Mutating an antibody Fv against a WYL domain-containing protein

The target is a WYL domain-containing protein from Shouchella, possibly a single domain of it. The site consists of strands and adjoining loops that present aromatic and positively charged side chains.

The target sequence is: MMIRLLNRAATEQGRVELIYEAKNKKLTQREVTVYTVTETHVFCYCHLKNAYRAFALDHILSCAWLTNKRGNRSLIG

The starting Fv is: VH: QVQLQESGPGLVKPSETLSLTCTVSGGLMSIYLWSWIRQPPGKGLEWIGYIFGRRGTDYNPSLKSRVTISVDTAKNQFSLNLNSVTAADTAVYYCARSDWFDSEYSGHINRMAVWGQGTPVTVSS VL: DIVMTQSPLSLPVTPGEPASMSCRSSQSLVDSDGDTLLDWYLQKPGQSPQLLIYLASNRFSGVSDRFSGSGSGTNFTLKISRVEAEDVGVYYCMQSRQLPYTFGPGTKVDIK

A model of the two together, with the target as the first chain:
């Protein structure tokens, strides 16, 4: 399910929210534009850091599409 | 064993466009930052910009109006175009690949781990 | 832009002895995850730069354990525990905390 959402986001250049387990088990929220998904990582632009990042799939706890308004689901299908 | 090789003319006339190509042997282009860095004679290093895969670019604001970085994945190459050159653009130009490292799960991909050998460019009338 | 400075600009060394050099940034290089986005590169004479240290203190693959990096915030140090002849060159620090990425002016290490 998560991989399916991320692959679709990569195709559509979608903006998603990741809940990501960083070092020391710190939970962080990342707002990203997804570019490429591999078997192990998602490669994206992180809007909160203004940087490209590669996040390990094993450490992504949840992901969801971001829209201009929370009720808009047209991008997730 | 990724290797990078710069190529292009060593001499460019003022006001013309400098065009350089970096040929990549081994590896995928879509998951790395591909950077250009230059070093004027006897001076330090200046970051020019990068491209991520085929699409995301960031440029040094000092050069942004004159610079374009692009990728040709079919040829495993990325390129630098610098318009309207002057003598101040005389430098050795390096291409570099950044890689990702996840030792602390922070996801950084900005360390320049692989460099080409550099190509000298002189801008002279 | 974050300005990087280095001292000394020239560092004469004696093989077998320790050496130390500093780098400073005009702003903190610590990001919100607690990582310090400071790398060190060595450019040996006639060569392209090579990565030595990333995230202030991590040695890149294949780099001798004679090299160590330390520091946080705005003040950083690179140390060589025992200088060897092949350590000659210019050492650059670089910040990737924010765009544009910027290098220090370099510390030139040379044998006395």
């Amino acid at each position: 399910m998560m991989i399916r959402l991320l692959n679709r986001a990569a195709t559509e250049q979608g903006r998603v929210e990741l809940i990501y387990e960083a070092k020391n088990k710190k939970l962080t929220q990342r707002e990203v534009t997804v570019y490429t998904v591999t078997e192990t990582h998602v490669f994206c632009y992180c809007h909160l850091k203004n940087a490209y990042r590669a996040f390990a799939l094993d450490h992504i706890l949840s992901c969801a599409w971001l829209t201009n308004k929370r009720g808009n689901r047209s991008l997730i299908g | 064993q990724v290797q990078l090789q710069e190529s292009g003319p060593g001499l460019v006339k003022p006001s013309e466009t400098l065009s350089l190509t970096c040929t990549v042997s081994g590896g995928l282009m879509s998951i790395y930052l591909w950077s250009w860095i230059r070093q004027p004679p006897g001076k330090g290093l200046e970051w020019i910009g990068y491209i991520f895969g085929r699409r995301g670019t960031d440029y040094n604001p000092s050069l942004k109006s004159r610079v374009t970085i692009s990728v040709d994945t079919a040829k495993n190459q990325f390129s630098l175009n610098l318009n309207s050159v002057t003598a101040a653009d005389t430098a050795v130009y390096y291409c570099a690949r950044s890689d990702w490292f996840d030792s602390e799960y922070s996801g950084h991909i900005n360390r320049m781990a692989v460099w080409g050998q550099g190509t000298p460019v002189t801008v002279s009338s | 832009d974050i300005v990087m400075t280095q001292s000394p600009l020239s560092l004469p060394v004696t093989p077998g002895e320790p050496a130390s050099m500093s780098c400073r940034s005009s702003q903190s290089l610590v990001d919100s995850d607690g990582d310090t986005l400071l790398d060190w590169y060595l450019q040996k004479p006639g060569q392209s730069p090579q990565l030595l240290i990333y995230l202030a203190s991590n040695r890149f693959s294949g780099v001798s354990d004679r090299f160590s990096g330390s520091g946080s915030g705005t003040n950083f140090t690179l140390k060589i525990s025992r200088v060897e002849a092949e350590d000659v060159g210019v050492y650059y620090c670089m910040q990737s905390r924010q765009l544009p990425y910027t290098f220090g002016p370099g510390t030139k290490v040379d044998i006395k």

All structures and effects here come from comparing computed models of the complex, and none is measured. Numbering runs sequentially along each chain and follows no antibody scheme. Binder residues are marked VH or VL, and unmarked residues belong to the target. Each mutant is built on, and compared with, the best design so far, called the incumbent.

The first mutant changes VH from G to I at position 56, in CDR-H2, and from H to D at position 108, in CDR-H3. The glycine only grazes Y52, as the histidine does R53. The pair is expected to hurt. No reliable pose emerges, so contacts cannot explain the result, and neither mutation can be blamed alone.

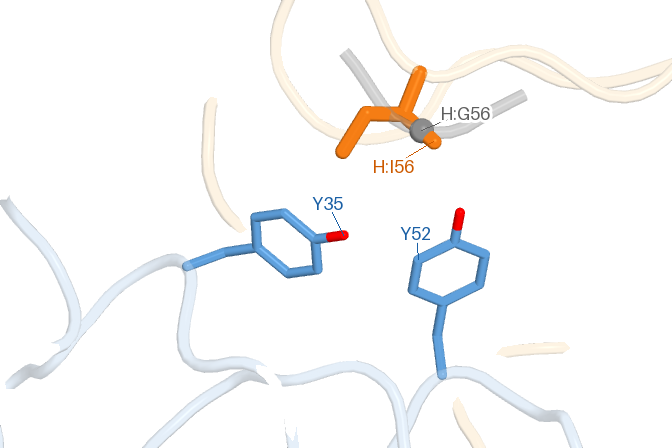
G to I at VH position 56 is shown near Y35 and Y52, with the old residue gray, the new one orange and target residues blue. Throughout, dashed lines are the polar contacts of just the one model drawn; the text follows the consensus of the predictions, so the two can differ.

In CDR-H1, S to R at position 30 of VH replaces a serine that brushes T36. The predicted stability is essentially unchanged, and the starting design is kept. Arginine also does no more than brush T36, suggesting that its length and charge find no partner here.

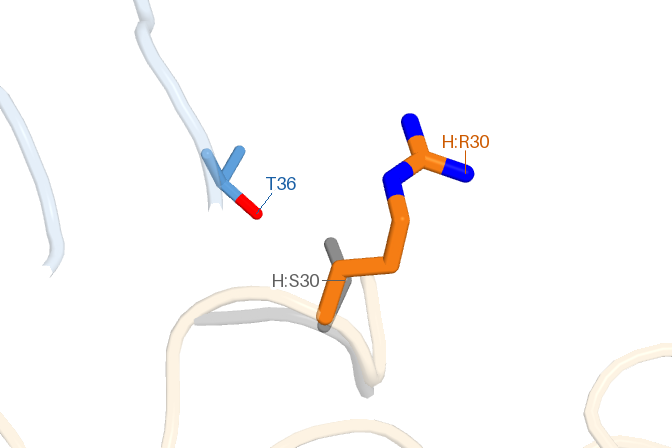
S to R at VH position 30 is shown beside T36.

The next mutant combines Y to N at position 105 with H to D at position 108, both in VH. The tyrosine rests against H59 and makes a backbone hydrogen bond to Y20, while the histidine skims R53. This combination is predicted to stabilize the complex greatly and becomes the incumbent. VH N105 hydrogen-bonds to N24, and VH D108 lies against A54, pairing with it backbone to backbone. Nearby, VH W100 trades H41 for Y52 and R53, VH D102 reaches K23, and VH I109 leaves Y52 and A54. The loop seems to settle into a better fit, though neither mutation is isolated. Since the same aspartate appears in the first mutant, suspicion there shifts toward VH I56.

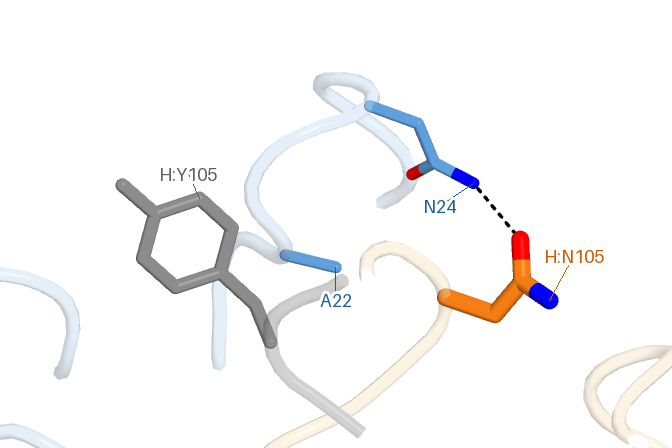
Y to N at VH position 105 is shown with A22 and N24, the old binder overlaid on the new pose.

On this background, VH changes from N to G at position 105 and from S to D at position 106. The asparagine bonds to N24, and the serine lightly touches Y20, A22 and R30. The model predicts a destabilized complex, so the incumbent stands. VH G105 makes backbone hydrogen bonds with H41 and A56, and VH D106 meets Y20 and forms a salt bridge with R53. However, VH W100 loses its packing against Y52 and R53, and VH D102 its packing against K23. Flexible glycine may let the loop slip into a poorer arrangement.

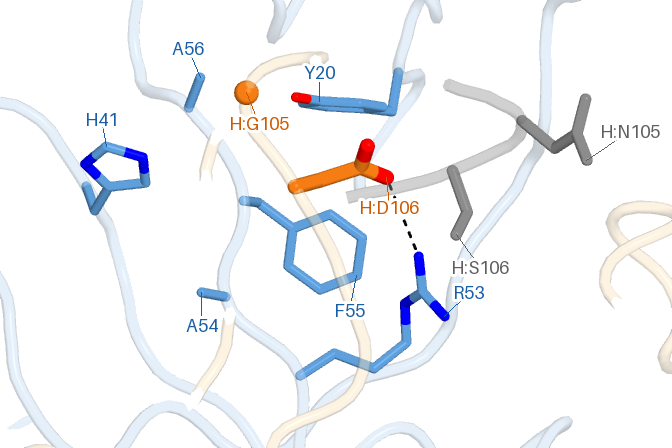
N to G at VH position 105 and S to D at position 106 are shown with Y20, H41, R53 and A56, the old binder overlaid on the new pose.

Another VH mutant carries L to V at position 33 and G to N at position 107. The leucine presses against Y52, while the glycine lies loosely beside Y20, A54 and F55. These mutations are expected to hurt badly and are dropped. The pose is too uncertain to read contacts from. Valine may fall short of Y52, or asparagine may crowd the loop.

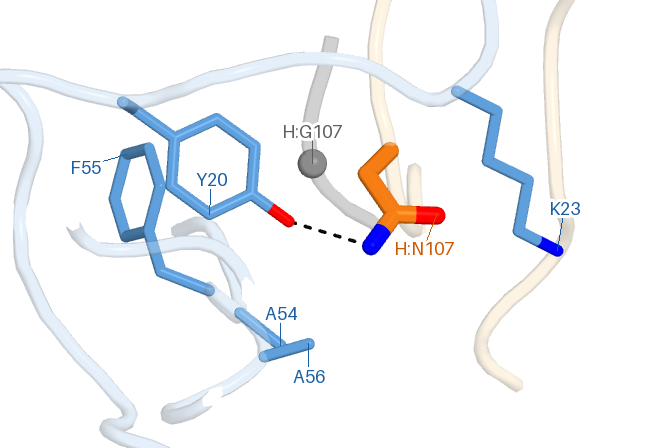
G to N at VH position 107 is shown among Y20, K23, A54, F55 and A56.

Next come R to G at position 55 and W to F at position 100 of VH. The arginine lies along Q13 and Y35, and the tryptophan covers F43, Y52, R53 and A54. Together they are predicted to destabilize the complex, and neither is retained. Phenylalanine keeps the tryptophan's partners, but glycine only grazes Y35 and Y52, and VH E104 stops packing against K23. Either smaller residue could bury less surface.

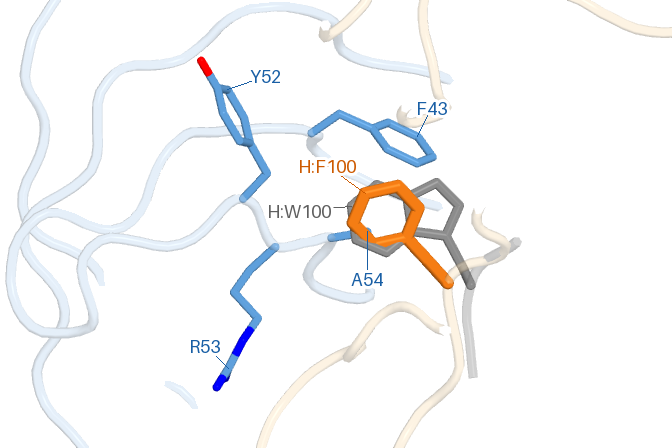
W to F at VH position 100 is shown against F43, Y52, R53 and A54.

T to S at position 57 of VH removes a methyl group from a residue in marginal contact with Y52. This is expected to hurt, and threonine stays. Serine has the same faint contact, so the interface offers no clear explanation.

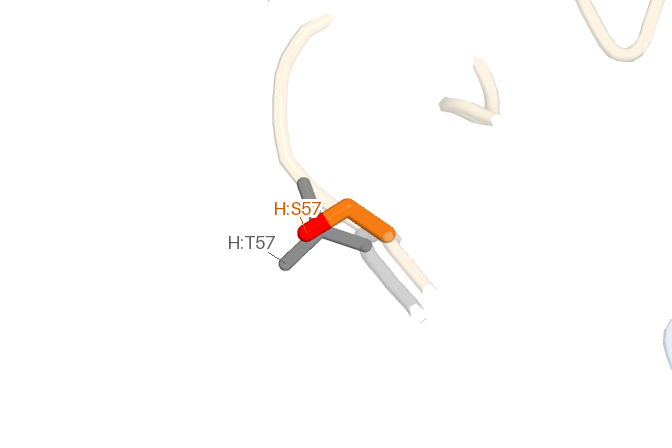
T to S at VH position 57 is shown with no target residue near enough to draw.

F to L at position 52 of VH alters a CDR-H2 ring nestled among Y35, F43 and Y52. A large destabilization is predicted, leaving the incumbent in place. Leucine still meets the tyrosines but misses F43. VH N110 also loses its hydrogen bond to the Y52 backbone, and VH E104 its packing against K23. A broad, flat ring probably spans this aromatic cluster better than a branched side chain can.

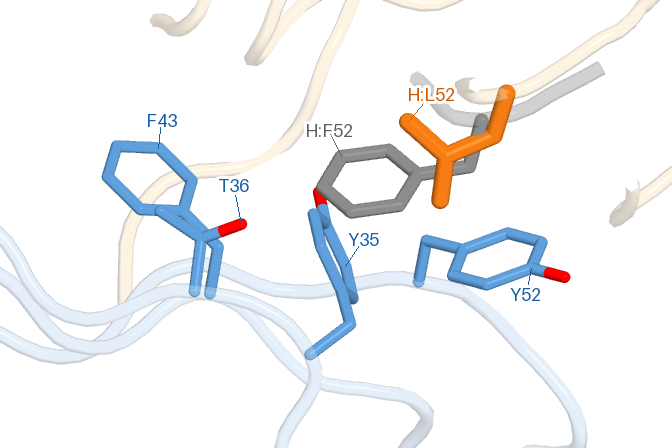
F to L at VH position 52 is shown with Y35, T36, F43 and Y52.

D to E at position 102 of VH lengthens an acid that rests against K23 and forms a salt bridge with it. The mutation is expected to help and is carried forward. Glutamate makes the same kinds of contact, so no new partner explains the gain. Its extra methylene may let the charges meet with less strain.

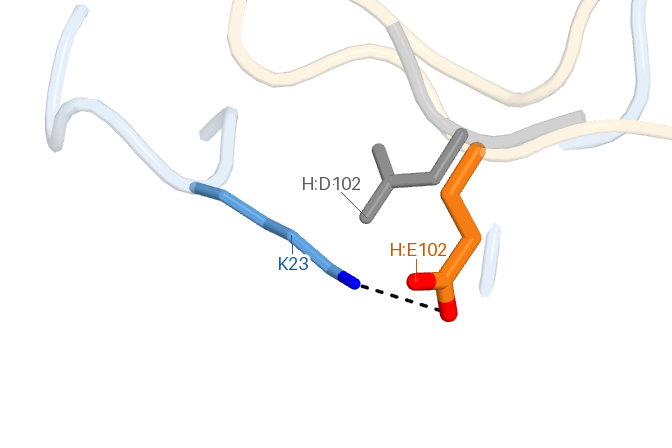
D to E at VH position 102 is shown beside K23.

The following mutant has L to P at position 33 of VH and D to N at position 33 of VL. The leucine contacts Y52, and the aspartate, in CDR-L1, forms salt bridges with R30 and K49. The complex is predicted to be strongly destabilized, and both mutations are discarded. No dependable pose is found. Proline could distort the backbone, and neutral asparagine cannot form salt bridges, but their shares are unknown.

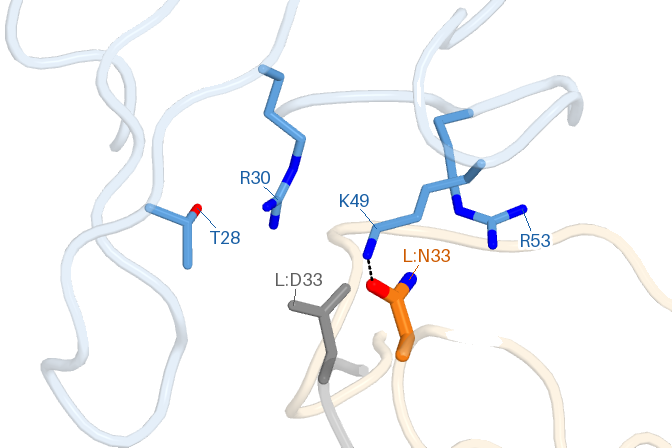
D to N at VL position 33 is shown with T28, R30, K49 and R53.

W to I at position 100 of VH replaces the ring that lies over F43, Y52, R53 and A54. It is expected to hurt severely, so tryptophan remains. Isoleucine keeps F43 and A54 and picks up H41, but gives up Y52 and R53. A compact aliphatic group apparently cannot cover the surface that the indole does.

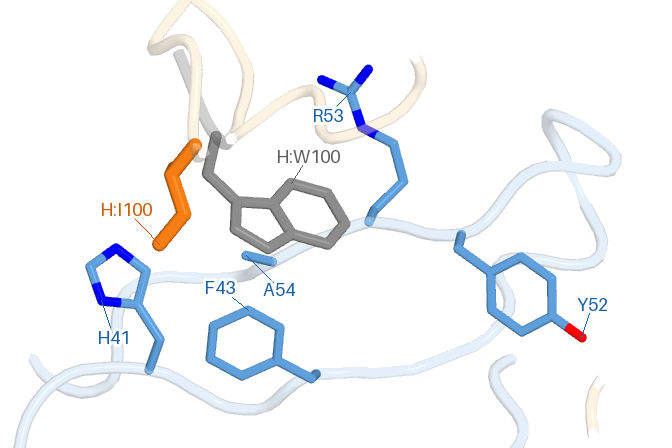
W to I at VH position 100 is shown with H41, F43, Y52, R53 and A54.

I to W at position 31 of VH enlarges a CDR-H1 residue that leans on F43. This is predicted to destabilize the complex sharply and is not kept. Tryptophan reaches T36 and T38 as well as F43, so lost contacts are not the explanation. Its bulk may strain the surrounding fit.

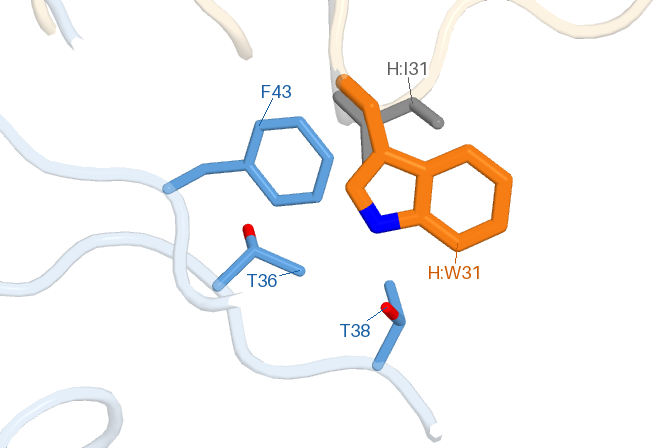
I to W at VH position 31 is shown with T36, T38 and F43.

A further VH mutant joins G to D at position 56 with S to Y at position 103. The glycine skims Y35 and Y52, and the serine scarcely reaches K23. The pair is expected to hurt greatly, and the incumbent holds. VH D56 packs against and hydrogen-bonds to both target tyrosines, while VH Y103 merely brushes R53. Meanwhile VH F52 loses F43, and VL S32 its bond to K49. Both mutants that replace VH G56 fare poorly, hinting that a side chain there disturbs CDR-H2, although each carries a second mutation.

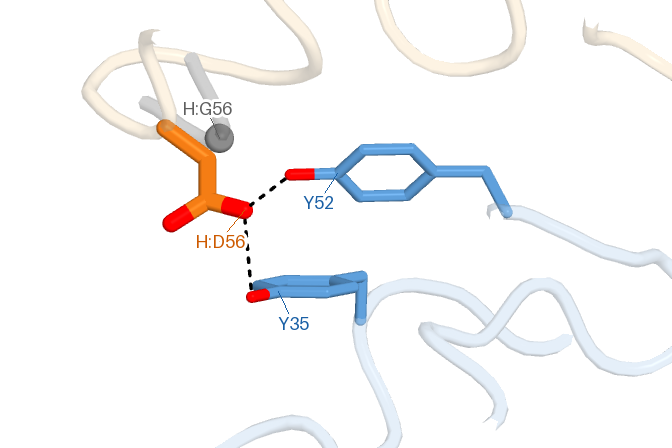
G to D at VH position 56 is shown with Y35 and Y52.

VH then changes from S to D at position 106 and from M to I at position 112. The serine sits loosely by Y20, A22 and R30, and the methionine has no lasting target contact. Predicted to stabilize the complex, this mutant becomes the incumbent. VH D106 forms salt bridges with R30, K49 and R53, while VL S32 loses its bond to K49 and VH I112 stays off the target. Charge pairing is the likely benefit, though an indirect effect of isoleucine is possible. The earlier mutant with this aspartate also had VH G105, which suggests that its value depends on the surrounding loop.

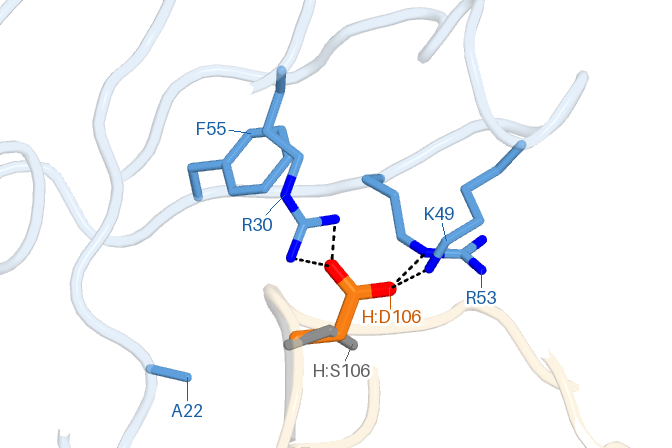
S to D at VH position 106 is shown with A22, R30, K49, R53 and F55.

Another VH pairing is E to N at position 104 with G to Q at position 107. The glutamate lies against K23 and bonds backbone to backbone with K23 and N24. The glycine lightly touches Y20, R30, A54 and F55. These mutations are expected to hurt considerably and are set aside. VH Q107 packs against Y20 and F55 and hydrogen-bonds to T28, but VH N104 has no steady partner, VH N105 loses N24, and VH D106 loses its bridges to R30 and K49. The loop appears to be displaced from its polar anchors.

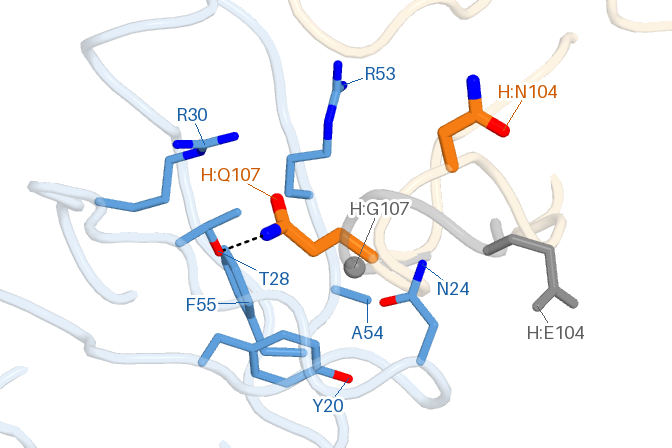
E to N at VH position 104 and G to Q at position 107 are shown with Y20, N24, T28, R30 and F55.

The best design overall carries five VH mutations: D to E at position 102, Y to N at 105, S to D at 106, H to D at 108 and M to I at 112. Its interface is modelled with confidence, and its complex is predicted to be far more stable than the starting one.

Its sequence is: VH: QVQLQESGPGLVKPSETLSLTCTVSGGLMSIYLWSWIRQPPGKGLEWIGYIFGRRGTDYNPSLKSRVTISVDTAKNQFSLNLNSVTAADTAVYYCARSDWFESENDGDINRIAVWGQGTPVTVSS VL: DIVMTQSPLSLPVTPGEPASMSCRSSQSLVDSDGDTLLDWYLQKPGQSPQLLIYLASNRFSGVSDRFSGSGSGTNFTLKISRVEAEDVGVYYCMQSRQLPYTFGPGTKVDIK

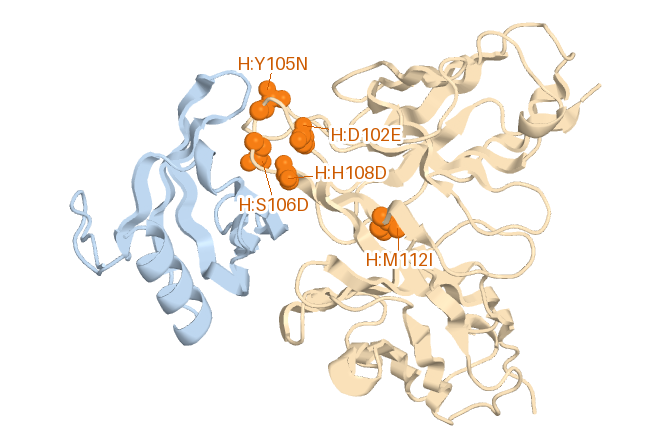
The final complex is shown with the target pale blue, the binder pale orange and the mutated side chains as orange spheres.

Against this target, the predictions favor broad aromatic side chains over Y35, F43 and Y52, supplied by VH F52 and VH W100 and flanked by VH I31, VH L33 and VH Y50. They also favor acids facing the basic residues: VH E102 at K23, and VH D106, VL D31 and VL D33 around R30, K49 and R53. Hydrogen bonds position CDR-H3, with VH E104 and VH N105 at the K23 and N24 loop and VH D108 at A54 and H41.

The predictions disfavor aliphatic replacements at VH positions 52 and 100, tryptophan at 31 and serine at 57. Less certainly, because the evidence comes from paired mutations, they favor keeping glycine at VH positions 56 and 107. New contacts are not expected to help when they come at the expense of the aromatic packing or the salt bridge network.